Scientist: How does a helical minibinder cover a patch that is largely nonpolar but has charged and polar groups mixed in? That is the problem posed by our target, a STAS domain-containing protein.

The target sequence is: MTTKLAVRNPGVLELIGNVDRDTVPELWKNIQSVNFDLPEMELALDKVKRFDSAGLVMLIHLLEHAKNRKCHIMLSFVPDELKILFQLYNVESVIEKHI

The starting binder is: MNEEYERVVKELEALLARIEELKELGSGVIDDEKLDEIKEAIEDWMELLEEWQEKADEDDDGEEAFEFIIAFAKILIRLIRGFLRRVLRKLAAQ

Modelled complex:
Amino acid sequence: MTTKLAVRNPGVLELIGNVDRDTVPELWKNIQSVNFDLPEMELALDKVKRFDSAGLVMLIHLLEHAKNRKCHIMLSFVPDELKILFQLYNVESVIEKHI
Amino acid sequence: MNEEYERVVKELEALLARIEELKELGSGVIDDEKLDEIKEAIEDWMELLEEWQEKADEDDDGEEAFEFIIAFAKILIRLIRGFLRRVLRKLAAQ
Repeated sequence: MTTKLAVRNPGVLELIGNVDRDTVPELWKNIQSVNFDLPEMELALDKVKRFDSAGLVMLIHLLEHAKNRKCHIMLSFVPDELKILFQLYNVESVIEKHI
Repeated sequence: MNEEYERVVKELEALLARIEELKELGSGVIDDEKLDEIKEAIEDWMELLEEWQEKADEDDDGEEAFEFIIAFAKILIRLIRGFLRRVLRKLAAQ
């Protein structure tokens, strides 16, 4: 199983695979090589197979990383299991700006 | 080893102890399954931070991995504090 952040289209990124405790360290190294040079980009989640709390933390960090580069990420195809994590950790108000 | 990392680990340990205290109260105001989920998540996350720290010590790129580990830990602490704030509101509201 290969987890990665890839360019789907100009201005559209996608996460693919398991985004969890086992994959997040390697995934984050790959994310640091991605350019966030547009004022707004979409991040599609329709090919993510699993999220856990490590994946949520990575996602929040990714949103902040892009914001520091003046790039606002809009999430699309947000899976229900991730919405459960948003509620569990009380971060719906922060994430709302990205949906 | 960074003093910031050690401070972060101590904060996580303090939050875990807080979760244990809430669980021992057994008030029925908060779902025990939710408390168990958060407790398990904190424990799993602490193991993950230790694993990442060990991998950072082994790799030539250890400084980048270390900064990543610290940034993640700070986000995790923020998330757990948000959860605890919600729990305390439920307890106060009865």

Colleague: It has to bury greasy surface without stranding polar groups away from water. At the start, binder helices 2 and 3 face the target's Val24, Trp28, Val57, Leu88 and Tyr89, with Arg21 nearby. All structures and outcomes here are model predictions, with no binding measured. Each mutant carries swaps in the binder and is compared with the parent, the best design so far.

Scientist: Ile38Gln, Glu51Asp and Arg86Lys together would impair predicted recognition of the target. True?

Colleague: Not true; predicted recognition holds steady, and the parent stays. Gln38 gives up Ile38's contact with target Leu88 but adds a hydrogen bond to target Tyr89. Lys86 loses a hydrogen bond to the target's Leu88 backbone while reaching its Asn90 and Glu92. Position 51 makes no lasting contact. The gains and losses may cancel.

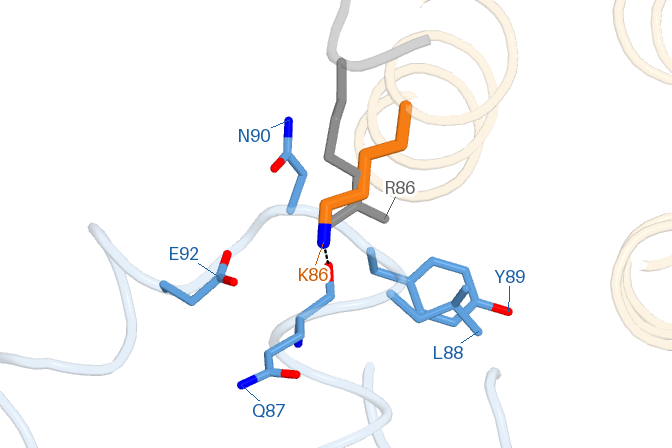
Arg86Lys beside target Gln87, Leu88, Tyr89, Asn90 and Glu92, with the old side chain gray, the new one orange and target residues blue. Throughout, dashed lines are the polar contacts of just the one model drawn; some don't hold up in repeat predictions, and the text doesn't count them.

Scientist: Does Leu79Tyr improve predicted binding?

Colleague: No, it makes it worse. Leu79 nestles among the target's Leu56, Ile60, Tyr89 and Val91, whereas the mutant cannot be placed reliably. A rigid ring tipped with a hydroxyl may be too large and polar for that spot.

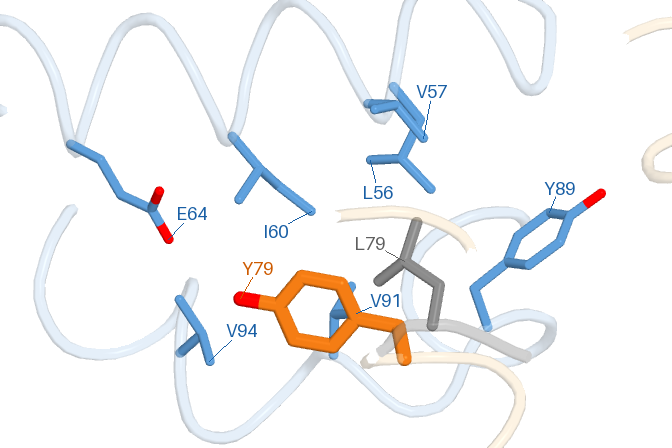
Leu79Tyr with target Leu56, Ile60, Tyr89, Val91 and their neighbours.

Scientist: Suppose we introduce Ala71Gly. What happens to binding?

Colleague: Probably little change, the model says, so we keep the parent. Either residue only grazes target His61. Binder Arg86 loses its hydrogen bonds to the target backbone, which suggests they count for little.

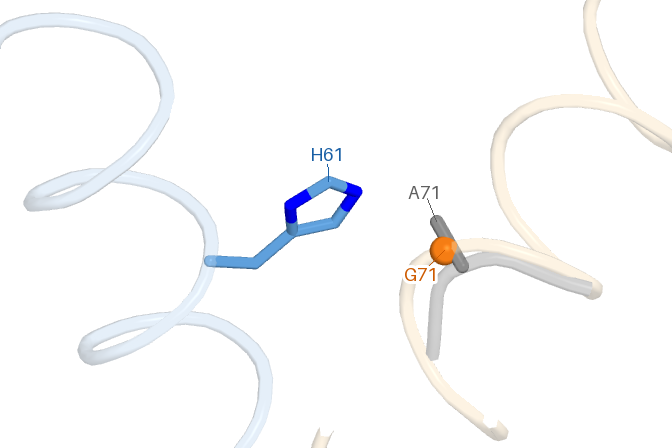
Ala71Gly near target His61.

Scientist: Would trading the parent for the Ile38Leu mutant improve our hit?

Colleague: Yes, a predicted improvement, and it becomes the parent. In helix 2, Leu38 keeps target Tyr89 but loses Leu88, while binder Phe83 gains Tyr89. Other contacts disappear, so the interface offers no clear explanation. Leucine generally suits a helix better than beta-branched isoleucine, which might contribute.

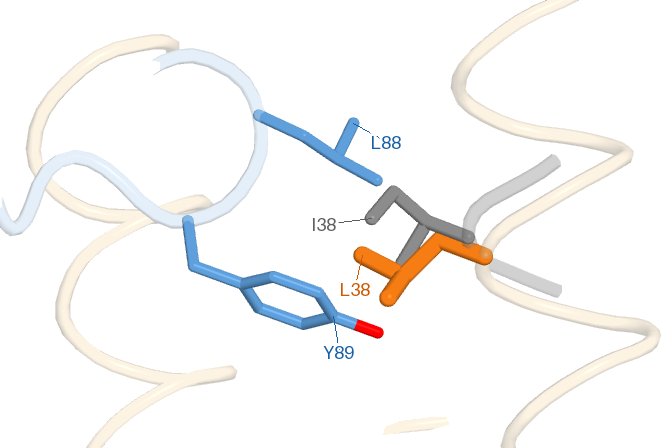
Ile38Leu beside target Leu88 and Tyr89.

Scientist: Is Glu13Ile harmful or helpful?

Colleague: Helpful, by the prediction, and it is carried forward. Position 13 lies in helix 1 and has no persistent target contact either way. Binder Phe72 does regain contact with target Trp28, so the effect may be indirect, perhaps through how the helices pack.

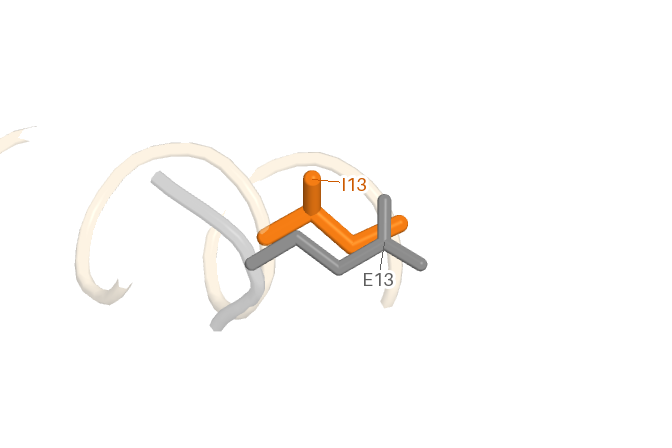
Glu13Ile, with no target residue close enough to draw.

Scientist: Val9Leu, Glu20Asp and Arg78Met would impair recognition. True?

Colleague: True, predicted recognition is badly impaired. In helix 3, Arg78's salt bridge to target Glu64 gives way to methionine resting on target Ile60. Binder Phe72 also loses target Trp28. The two helix 1 swaps lie off the interface, but could disturb the fold, so no single swap can be blamed.

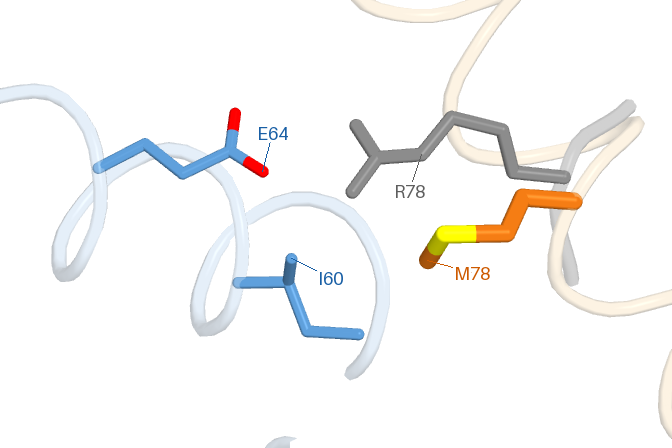
Arg78Met with target Ile60 and Glu64.

Scientist: Do Phe68Tyr, Leu79Asp and Arg86Lys improve binding?

Colleague: No, predicted binding is far worse, and the model finds no convincing arrangement. In the parent, Phe68 covers the target's Val24, Pro25 and Trp28, Leu79 meets its Leu56, Val57 and Tyr89, and Arg86 hydrogen-bonds to its Gln87 and Asn90. Burying aspartate's charge among nonpolar groups is my main suspect, especially as Lys86 was tolerated earlier, but it isn't isolated.

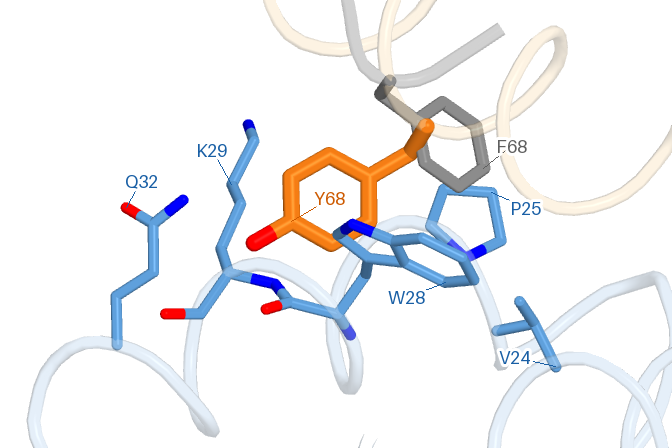
Phe68Tyr laid onto the earlier design's pose, with target Val24, Pro25, Trp28, Lys29 and Gln32.

Scientist: Suppose Phe72Tyr goes in. What then?

Colleague: Binding would probably weaken, so the parent stands. Both rings lie against the target's Val24, Trp28, Ala54 and Val57. The likely cost is the added hydroxyl, which must shed water to enter mostly nonpolar surroundings.

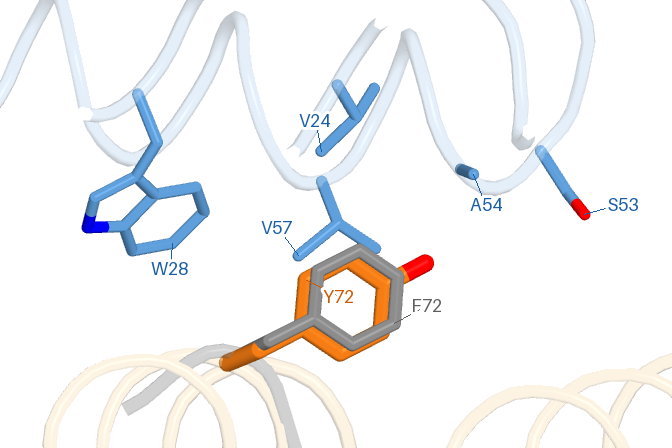
Phe72Tyr among target Val24, Trp28, Ser53, Ala54 and Val57.

Scientist: Would a mutant with Glu64Ala, Leu76Phe and Arg85Phe improve on the parent?

Colleague: Yes, a predicted improvement, and all three are carried forward. Leu76 touches only target Val57, while the broader Phe76 also reaches target Ser53 and Tyr89. Binder Asp44 gains a salt bridge with target Arg21, and binder positions 64 and 85 stay clear of the target. Fuller packing by the ring is plausible, though the credit belongs to the set.

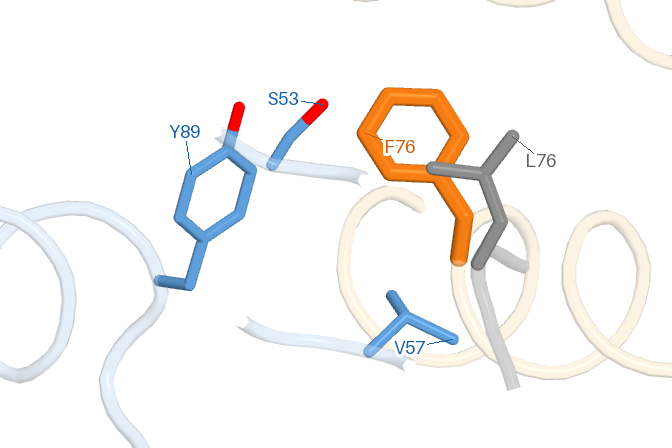
Leu76Phe with target Ser53, Val57 and Tyr89.

Scientist: Are Glu20Asp, Asp36Asn and Phe72Tyr harmful or helpful?

Colleague: Very harmful, the model suggests. Tyr72 hydrogen-bonds to target His61 but loses Phe72's contact with target Trp28. Positions 20 and 36 remain off the interface. Whichever swaps are responsible, the new bond does not make up for them.

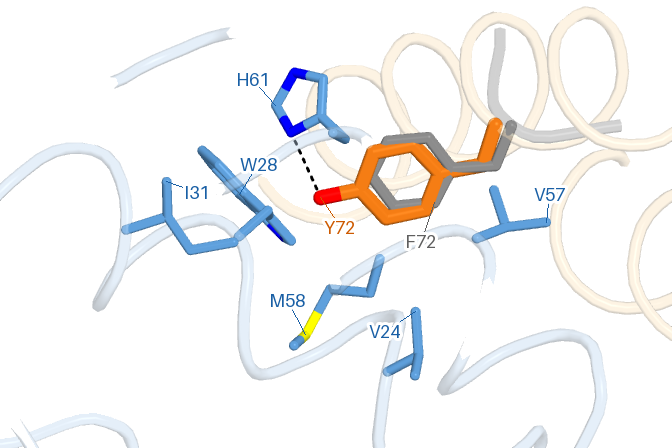
Phe72Tyr with target Val24, Trp28, Val57, Met58 and His61.

Scientist: Tyr5Phe would impair recognition. True?

Colleague: Not true; predicted recognition is about the same, and the parent is kept. Neither ring engages the target from this spot in helix 1, so the hydroxyl seems dispensable.

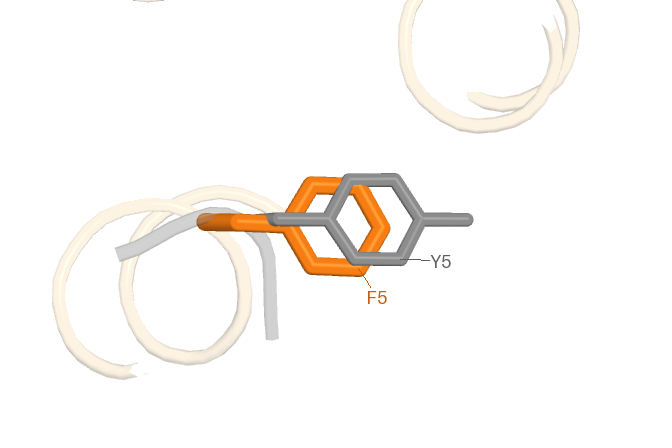
Tyr5Phe, with no target residue near enough to show.

Scientist: Does Phe72Tyr alone improve binding in the current parent?

Colleague: No, it makes predicted binding far worse. Tyr72 retains the target's Val24, Val57, Met58 and His61 but loses Trp28. This swap could therefore account for the drop seen when it came with Glu20Asp and Asp36Asn. The hydroxyl again appears to fit poorly.

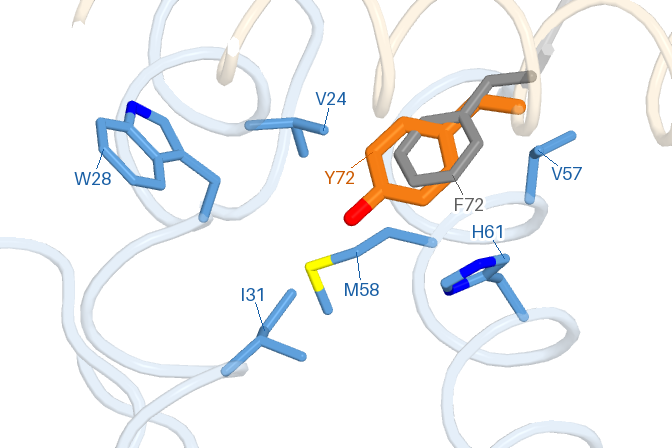
Phe72Tyr alone, amid target Val24, Trp28, Ile31, Val57, Met58 and His61.

Scientist: Suppose we make Lys34Glu. What happens?

Colleague: Binding is expected to weaken. Lys34 leans on target Leu88, presumably through its long hydrocarbon stem, and the shorter, oppositely charged glutamate does not. Nearby, binder Leu38 loses both target Leu88 and Tyr89, so this end of helix 2 may loosen.

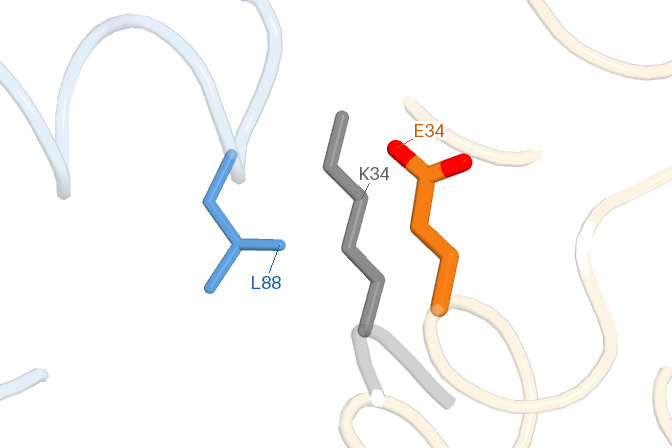
Lys34Glu beside target Leu88.

Scientist: Would taking Ala17Glu, Glu20Asp and Gly62Ala improve our hit?

Colleague: No, a predicted setback. None of these positions holds a target contact, yet binder Asp44 and Glu47 both lose their salt bridges to target Arg21. A shift within the binder is possible, but the contacts don't identify the cause.

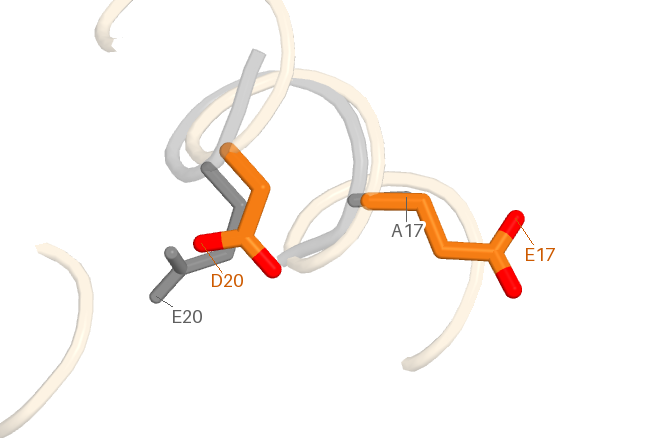
Ala17Glu and Glu20Asp, with the old binder laid onto the new pose and no target residue close enough to draw.

Scientist: Is combining Asp36Asn, Ala65Glu and Phe72Tyr harmful or helpful?

Colleague: Strongly harmful, as modelled. Positions 36 and 65 have no stable target contact. Tyr72 keeps all of Phe72's partners, including target Trp28, and hydrogen-bonds to target His61. Losing Trp28 is thus unlikely to be the whole story for tyrosine; the cost of burying its hydroxyl fits every case better.

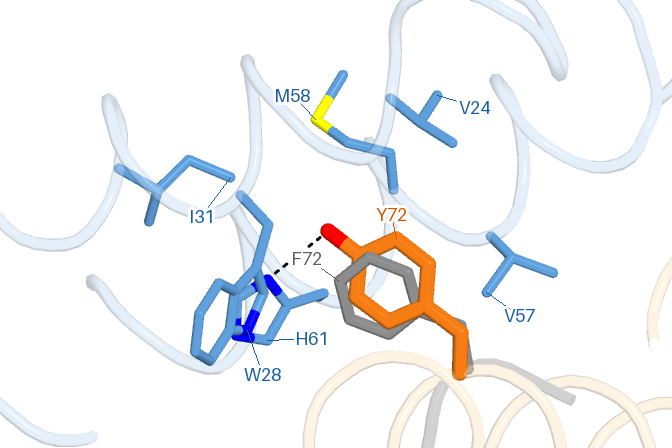
Phe72Tyr surrounded by target Val24, Trp28, Val57, Met58 and His61.

Scientist: Ile69Thr, Phe72Trp and Leu79Ile would impair recognition. True?

Colleague: True, severely so in the prediction, which settles on no dependable binding position. In the parent, Ile69 touches target Pro25, Phe72 sits between the target's Val24 and His61, and Leu79 meets its Tyr89 and Val91. The swaps add polarity, add bulk and move a branch, respectively, and any could spoil the fit.

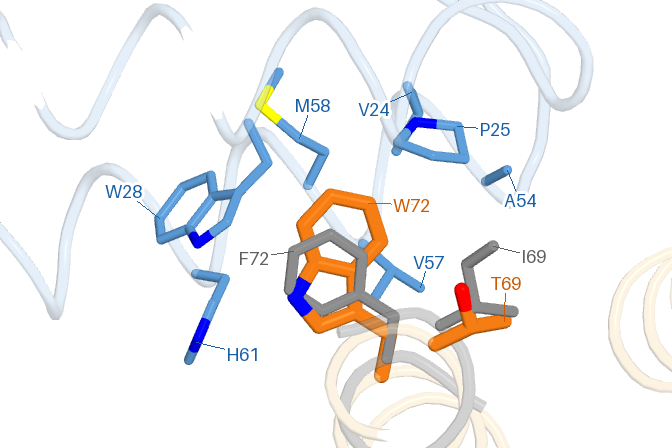
Phe72Trp and Ile69Thr with target Val24, Pro25, Trp28, Val57 and His61.

Scientist: Does Ala14Asp improve binding?

Colleague: No, it is predicted to be roughly neutral, so the parent stays. Neither residue has a regular target partner, and this part of helix 1 seems to tolerate the charge.

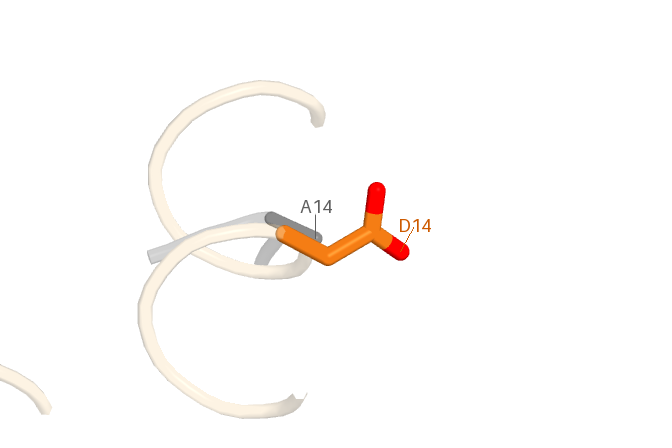
Ala14Asp, with no target residue within drawing range.

Scientist: Which design comes out best?

Colleague: The one carrying Glu13Ile, Ile38Leu, Glu64Ala, Leu76Phe and Arg85Phe. It is predicted to bind far better than the start, with a confidently modelled interface.

Its sequence is: MNEEYERVVKELIALLARIEELKELGSGVIDDEKLDELKEAIEDWMELLEEWQEKADEDDDGEAAFEFIIAFAKIFIRLIRGFLFRVLRKLAAQ

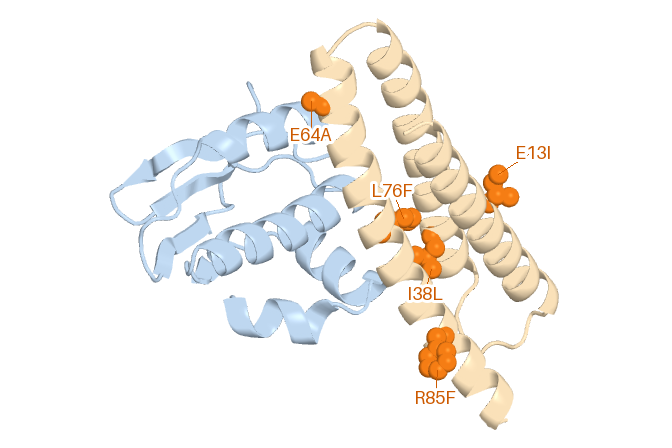
The final complex, with the target pale blue, the binder pale orange and side chains that differ from the start as orange spheres.

Scientist: So what does this target want from a binder?

Colleague: The predictions favor a nonpolar face on helix 3. Phenylalanine at 72, against the target's Val24, Trp28, Val57, Met58 and His61, has the strongest support, followed by leucine at 79 beside target Tyr89 and Val91. Phe76 spans the target's Ser53, Val57 and Tyr89, though it arrived with other swaps. Binder Phe68, Ile69, Ile75 and Ile80 extend that face.

On helix 2, they favor leucine at 38 and lysine over glutamate at 34, both against target Leu88. Binder Trp45 and Trp52 add packing, and Asp44 and Glu47 pair with target Arg21, although none of those was varied. Away from the interface, isoleucine is favored at 13.

The predictions argue against tyrosine at 72 or 79, and probably against a charge at 79. In this greasy patch, a close nonpolar fit appears to be worth more than an extra hydrogen bond.